# A minibinder at the surface of a TetR-family protein

The target is a *Viridibacillus* protein containing a Firmicutes-type TetR transcriptional regulator C-terminal domain. Its binding site is mostly helical, a hydrophobic surface bordered by loops and charged side chains.

Target sequence: MKEGLDPREIRSLESIKNAYFNMLTSSETISIKTLCESANITRPTFYKHYSSINELMDKFSEEMLNDLTSHIAVQQKMAIRDLSSTNLPENMVSLFKHIKDNHSFYERFLLQNRKTKFAKEFKRIIRSFVEEGIGAAQESGMTVIVPKDILIQYATGAFLEVIISWLADLDRYTPEELTEILLKISISGPYIEDIS

The starting minibinder has 84 residues and three helices: FSVFVLALYALAVASISIESDDYEEQLRESDEIHAEGAALLVKLMRKYGASEEEIEQFRKVAKAMNRRMKRRLKKRHLEELARQ

Computed backbone of the complex, before any changes:
């Protein structure tokens, strides 16, 4: 959408984006009128870039999901990371950090309404990680002894509900703490025997 | 271990960027990512009480994930060659 834009058009697009996310943060009602007032632009200027608020929301949703998946898409051009400073928990943490850094968007389009187009696409991304894990286990020689569709639904649902519960109270756990809790549950389970 | 550790491992290794444009180097990078990631998760698995049998099963799954990533890299490489 930003191909060949002059500097004034780039500034208009940034003004619209900044106003949109400021309004999400303040929980204001977002209409073309209120957005244009906040961005200090005219309605014709808005319509040069977007045909509707719905189109604008769709584009920002796509950008948000692309940012989420920037580290997981095999089809994108890839770059070498510094492996000496990176460990497995840190990569897991980066995705929870993305959600926290963009919490106003996730609150509006995932927590407050789970039937948005954004929420449905986010769930598909989570499901794909569950499916990848199950597929790799099967290829390694493990046998899935329960109906696969139920296992996928169960695991996807549990992961999604943990994220949504966390969105409702982001200060309760850091991305690092949440990652460690999930690893601990996944590896050893949530209980220890009390022998005292 | 549960399916959640497999999903989390898949998420983590998929989030690591392979930087090279050279196909053969991409394969070496995939091997390095999965070997380092598996070694680190094995340390966590021991810390949280996983048995050596569970660790061995995880190592097999990690190798399978590497093969799956390499197949995706090969598919992309063949598609790039077809466009030439």
């Amino acid at each position: 959408m930003k191909e060949g834009l002059d500097p004034r058009e780039i500034r208009s697009l940034e003004s619209i984006k900044n106003a949109y996310f400021n309004m999400l943060t303040s929980s204001e009602t977002i209409s073309i009128k209120t957005l244009c007032e906040s961005a200090n632009i005219t309605r014709p200027t808005f319509y040069k870039h977007y045909s509707s608020i719905n189109e604008l929301m769709d584009k920002f949703s796509e950008e948000m999901l692309n940012d989420l998946t920037s580290h997981i898409a095999v089809q994108q051009k890839m770059a070498i990371r510094d492996l000496s400073s990176t460990n497995l928990p840190e990569n897991m943490v980066s995705l929870f950090k993305h959600i926290k850094d963009n919490h106003s968007f996730y609150e509006r389009f995932l927590l407050q309404n789970r039937k948005t187009k954004f929420a449905k696409e986010f769930k598909r991304i989570i499901r794909s990680f569950v499916e990848e894990g199950i597929g790799a286990a099967q290829e390694s020689g493990m046998t899935v002894i329960v109906p696969k569709d139920i296992l996928i639904q169960y695991a996807t649902g549990a992961f999604l509900e943990v994220i949504i519960s966390w969105l409702a109270d982001l200060d309760r756990y850091t991305p690092e703490e949440l990652t460690e809790i999930l690893l601990k549950i996944s590896i050893s389970g949530p209980y220890i025997e009390d022998i005292s | 271990f549960s399916v959640f550790v497999l999903a989390l491992y898949a998420l983590a290794v998929a989030s690591i960027s392979i930087e090279s444009d050279d196909y053969e180097e991409q394969l070496r990078e995939s091997d390095e990512i999965h070997a380092e990631g598996a070694a680190l998760l094995v340390k966590l698995m021991r810390k949280y009480g996983a048995s050596e049998e569970e660790i061995e099963q995880f190592r097999k799954v990690a190798k399978a994930m590497n093969r799956r990533m390499k197949r995706r890299l090969k598919k992309r490489h063949l598609e790039e060659l077809a466009r030439q």

Each round alters the parent, meaning the best design so far. All structures and binding outcomes here are computational predictions, not experimental observations.

## Round 1: L11F

Our model suggests that L11F greatly enhances recognition of the target. In the binder's first helix, Phe11 meets target Leu95 and Phe129, as leucine does. The larger ring may settle the helix differently: binder Phe4 and Ala14 now reach target Tyr154 and Phe129, respectively, although binder Val5 and Leu41 lose contacts. This variant becomes the parent.

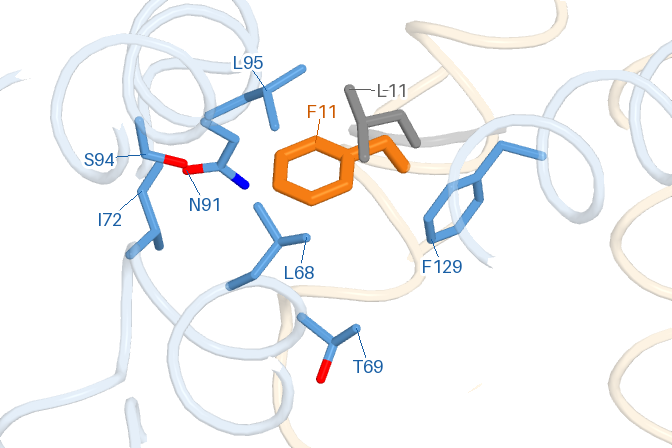
L11F near target Leu95 and Phe129, with the old side chain gray, the new one orange and target residues blue. Each close-up shows one of several predicted models, with close polar atoms joined by dashes; some don't hold up in repeat predictions, and the text doesn't count them.

## Round 2: S17W + R71H

In predicted binding, the S17W + R71H variant is severely impaired. Binder Ser17, in a loop, only grazes target Ala73 and Lys77, while Arg71 in the third helix forms a salt bridge with target Glu139. The variant cannot be placed reliably; tryptophan's bulk or the lost charge could be responsible. The parent stays.

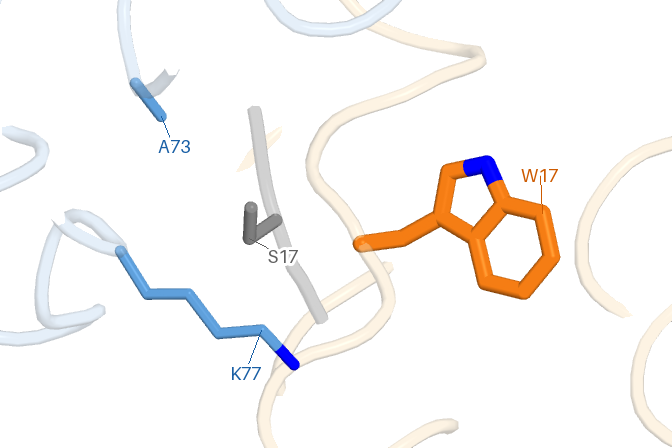
S17W overlaid on the parent's pose, beside target Ala73 and Lys77.

## Round 3: V61L + A64M

V61L + A64M is expected to weaken the complex greatly. On the binder's third helix, Val61 rests against target Ala136 and Ala137, and Ala64 against target Ala136, Glu139 and Ser140. No dependable binding arrangement emerges, perhaps because these closely apposed helices leave little room for longer side chains. Neither change is kept.

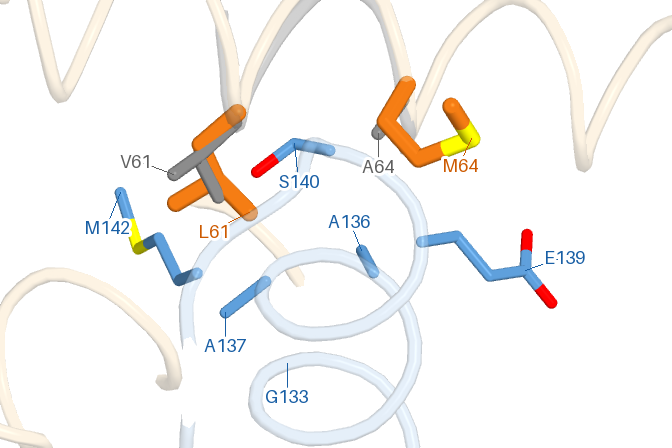
V61L + A64M with target Ala136, Ala137, Glu139 and Ser140.

## Round 4: F1V + L41F

With F1V + L41F, predicted binding moves upward. At the binder's amino terminus, Phe1 brushes target Ser186 and Ile187, whereas Val1 lies against target Met142. In the second helix, Leu41 scarcely reaches target Met92, whereas Phe41 engages target Pro89 and Leu183. Better hydrophobic packing at either position may outweigh the lost backbone hydrogen bond between binder Ser2 and target Ser186. Both changes carry forward.

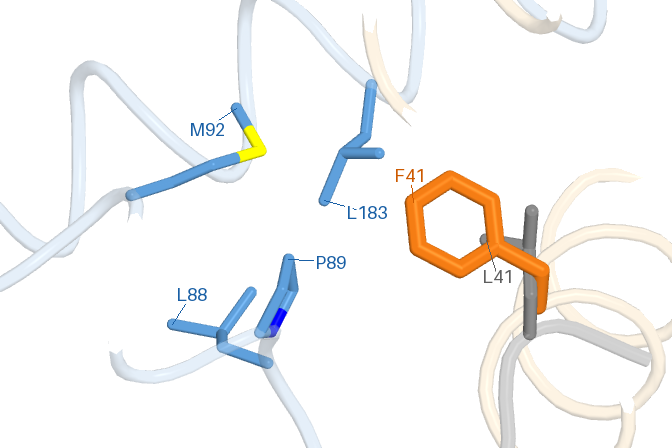
L41F among target Leu88, Pro89, Met92 and Leu183.

## Round 5: A39L

The A39L variant is predicted to associate about as readily as the parent. Ala39, in the binder's second helix, lies at the fringe of the interface near target Ser84. Leucine finds no lasting partner, so its added hydrophobic surface apparently goes unused. Alanine is retained.

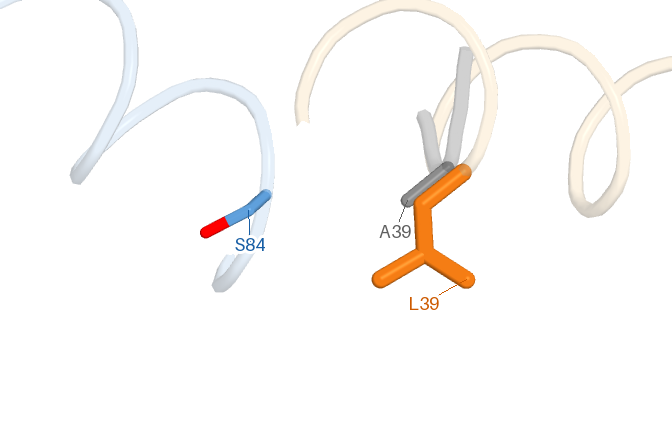
A39L beside target Ser84.

## Round 6: F4L

Our model suggests that F4L has little effect on recognition. Leucine in the binder's first helix preserves the contacts of Phe4 with target Ala155, Phe159 and Ser186, but gives up target Tyr154 and Ala158. A smaller hydrophobe seems sufficient here, though the parent keeps Phe4.

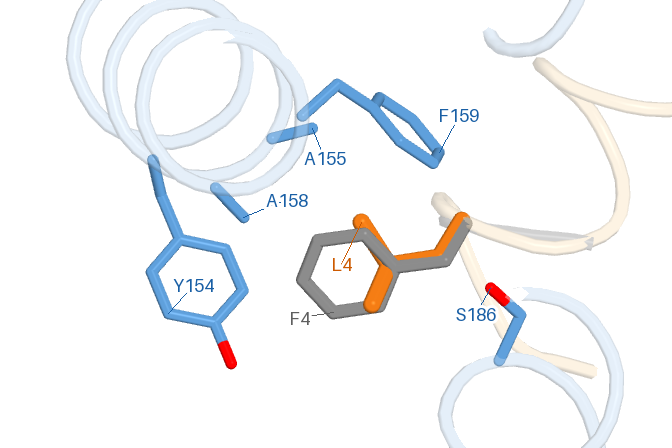
F4L with target Tyr154, Ala155, Ala158, Phe159 and Ser186.

## Round 7: A50K

In modelled binding, the A50K variant is essentially unchanged. Ala50, in a binder loop, hardly reaches target Ile187, while the longer lysine lies against it. Losses elsewhere, including the contact of binder Val1 with target Met142, may offset that gain. The change is set aside.

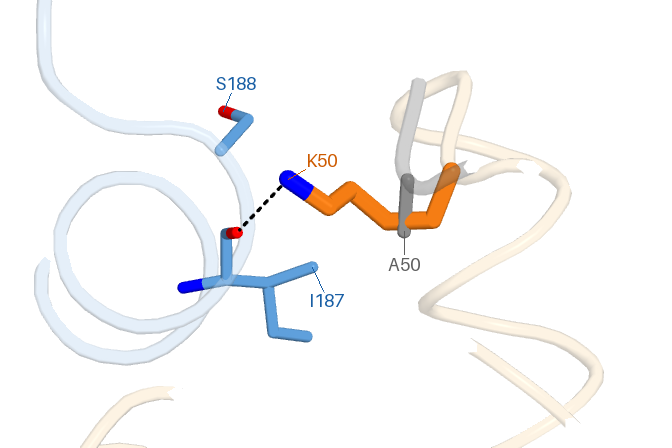
A50K beside target Ile187 and Ser188.

## Round 8: F11L

F11L is expected to leave the complex about as stable as before. Binder Leu11 retains target Ile72, Met92 and Phe129, loses target Leu95, and meets target Asn91 through a backbone hydrogen bond. The contacts do not explain why this reversal matters so little after the large gain in round 1; the ring's value may depend on the intervening changes at binder positions 1 and 41. Phe11 stays.

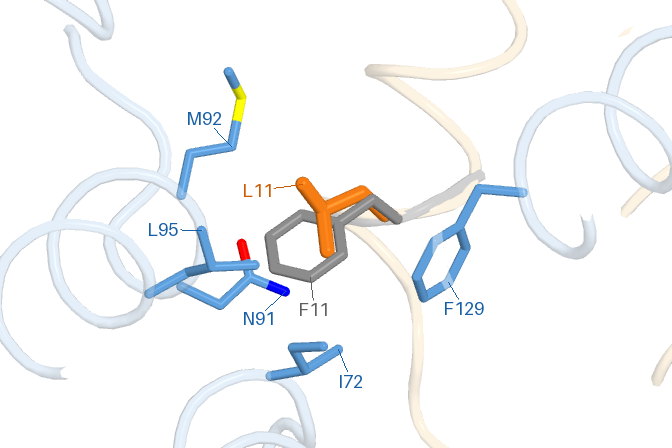
F11L among target Ile72, Asn91, Met92, Leu95 and Phe129.

## Round 9: A12D + R72H

For A12D + R72H, computed binding rises. Ala12, in the binder's first helix, offers only a backbone hydrogen bond to target Asn91. Aspartate keeps it, adds a side-chain hydrogen bond there, and forms a salt bridge with target Lys77. In the third helix, His72 gives up the salt bridge between Arg72 and target Glu132. The new polar contacts plausibly outweigh this loss, although this round cannot separate the changes. Both enter the parent.

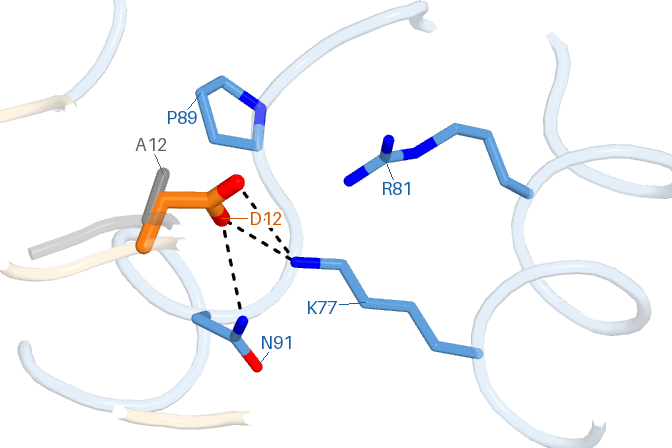
A12D with target Lys77, Arg81, Pro89 and Asn91.

## Round 10: I16M + R68F

The I16M + R68F variant is predicted to associate far less readily than the parent. Binder loop residue Ile16 contacts target Val74 and Lys77, and Arg68 in the third helix bridges target Glu132 and Glu139. The variant's placement is uncertain. Phenylalanine cannot pair with those carboxylates, a plausible cost, though the flexible methionine may contribute. Both changes are dropped.

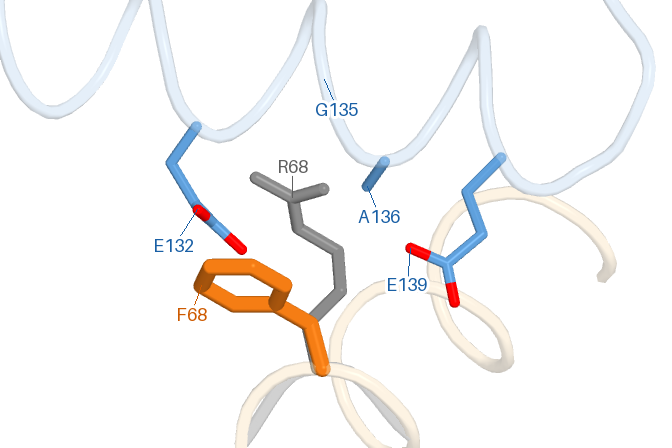
R68F overlaid on the parent's pose, with target Glu132, Gly135, Ala136 and Glu139.

## Round 11: V3L + V5Q

Our model suggests that V3L + V5Q strongly hinders recognition. In the binder's first helix, Val3 fits against target Ile134, Leu151 and Ala155, and Val5 against target Ser186 and Ile187. Without a trustworthy structure for the new complex, crowding by leucine and burial of glutamine's polar amide are only possible explanations. Both valines stay.

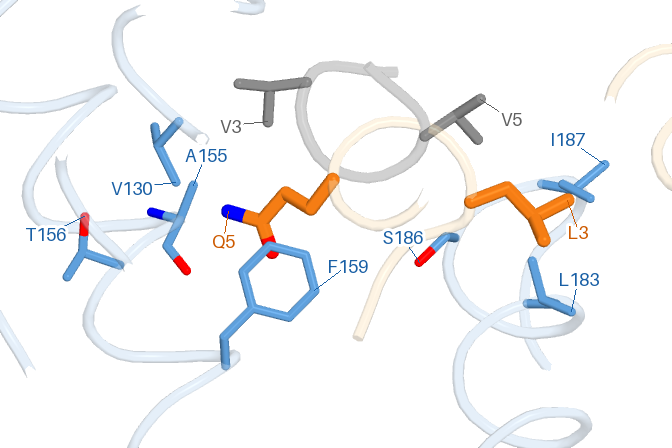
V3L + V5Q overlaid on the parent's pose, near target Val130, Ala155, Ser186 and Ile187.

## Round 12: D12T + S17D

In predicted binding, the D12T + S17D variant is impaired. Binder Thr12 retains the backbone bond to target Asn91 but loses the side-chain bond and the salt bridge to target Lys77. In the binder loop, Ser17 hydrogen-bonds to the backbone of target His71 and Ile72, whereas Asp17 merely skims target Ser70. Either loss of polar anchoring could matter, and the parent stands.

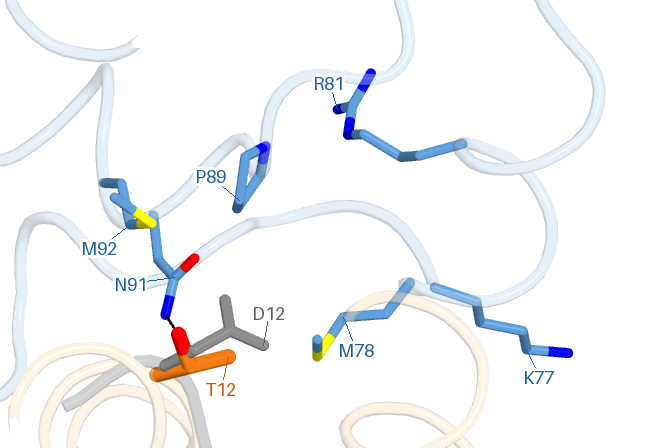
D12T near target Lys77, Arg81 and Asn91.

## Round 13: A10L + E32A

A10L + E32A is expected to weaken the complex sharply. Ala10, in the binder's first helix, sits against target Phe129 and Glu132; Glu32, in the second, has only glancing contact with target Val74. The model finds no convincing fit. Leucine may overfill a tight space, but removal of the glutamate could also matter. Neither change is adopted.

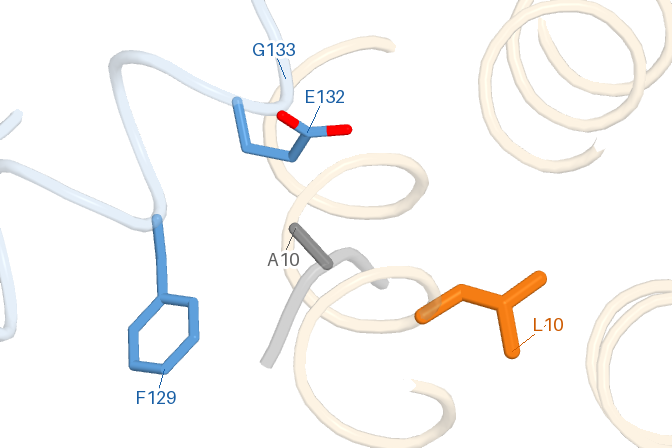
A10L overlaid on the parent's pose, with target Phe129, Glu132 and Gly133.

## Round 14: L6H

With L6H, predicted binding moves downward. Histidine in the binder's first helix keeps leucine's contact with target Gly133 and adds target Met142. Meanwhile binder Val1 loses that methionine, and binder Asp12 loses its side-chain bond to target Asn91. The polar ring may unsettle the helix's seating. Leu6 is retained.

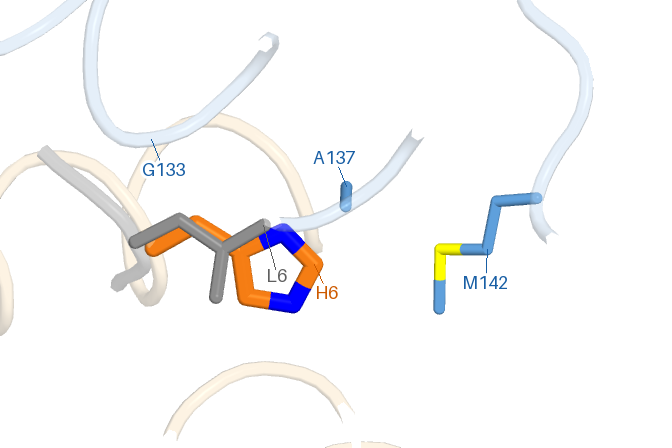
L6H with target Gly133, Ala137 and Met142.

## Round 15: I33F + F41Y

The I33F + F41Y variant is modelled as associating less readily than the parent. Both positions lie in the binder's second helix. Phe33 loses isoleucine's contact with target Val74, while Tyr41 keeps target Pro89 and reaches target Leu183. The lost packing, or a hydroxyl in nonpolar surroundings, could account for the decline. The parent is kept.

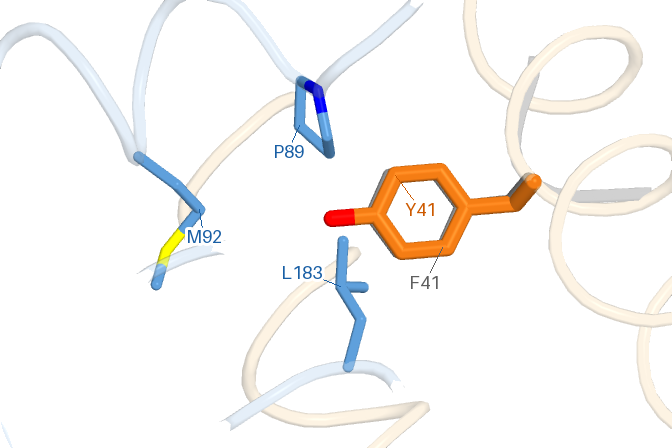
F41Y among target Pro89, Met92 and Leu183.

## Round 16: S2H + M45A

Our model suggests that S2H + M45A greatly hinders recognition. Near the binder's amino terminus, Ser2 hydrogen-bonds to the backbone of target Ser186, which histidine only brushes. In the second helix, shortening Met45 to alanine nearly removes its contact with target Ile187. Either loss could loosen the hold on this stretch of the target. Both changes are discarded.

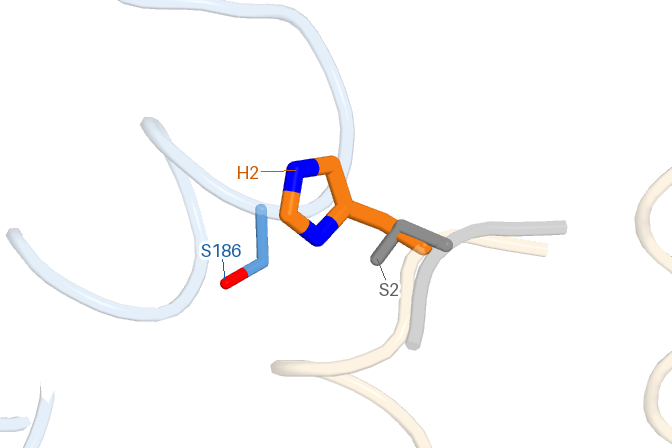
S2H beside target Ser186.

## Round 17: D12A

In computed binding, the D12A variant is impaired. Binder Ala12 preserves the backbone bond to target Asn91 but cannot supply the side-chain hydrogen bond or the salt bridge to target Lys77. Because binder His72 is unchanged, this comparison isolates the aspartate and supports its role in round 9. Asp12 stays.

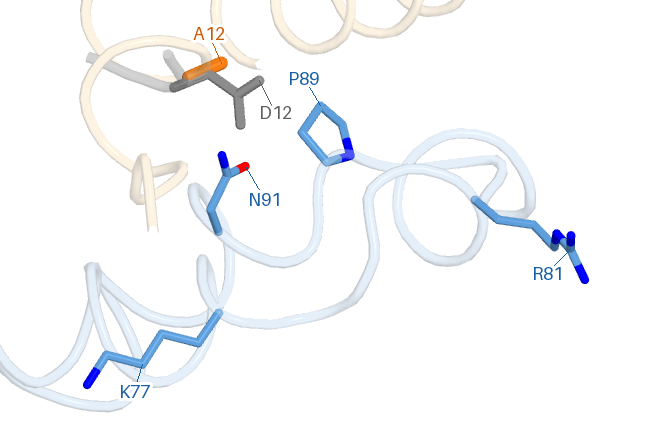
D12A with target Lys77, Arg81, Pro89 and Asn91.

## What the target wants from a binder

The best design is the round 9 variant, carrying F1V + L11F + A12D + L41F + R72H. It has a confidently modelled interface and is predicted to bind far better than the start.

Final sequence: VSVFVLALYAFDVASISIESDDYEEQLRESDEIHAEGAALFVKLMRKYGASEEEIEQFRKVAKAMNRRMKRHLKKRHLEELARQ

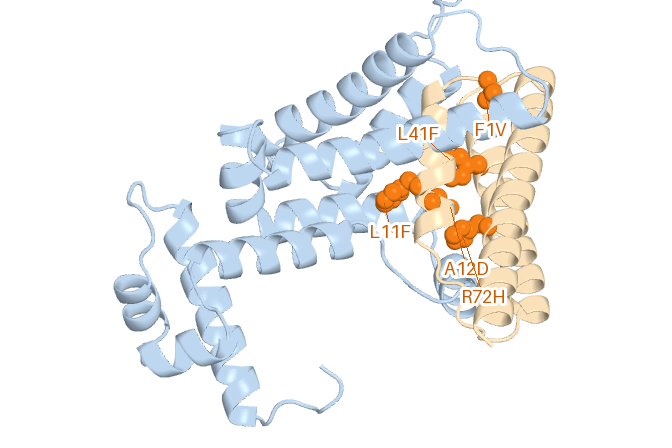
The final complex, with the target pale blue, the binder pale orange and side chains differing from the start as orange spheres.

The predictions favor a hydrophobic first helix with a polar anchor. Binder positions 4 and 11 cover the nonpolar surface around target Phe159 and Phe129. Leucine can serve at either, although phenylalanine at 11 is much better in the starting background. Position 12 favors aspartate, facing target Lys77 and Asn91, and position 6 favors leucine over histidine.

Elsewhere on the binder, the predictions favor Val1 and Phe41 as a pair, together with hydrogen-bonding serines at 2 and 17 and hydrophobic side chains at 33 and 45. The best design also keeps Arg68 and Arg71 opposite the target's glutamates, while doing without Arg72.

They argue against enlarging the closely packed binder residues at 3, 10, 61 and 64, making position 5 polar, or removing the salt bridges at 68 and 71. These cautions come from paired changes, so they mark likely risks without establishing the cost of any single substitution.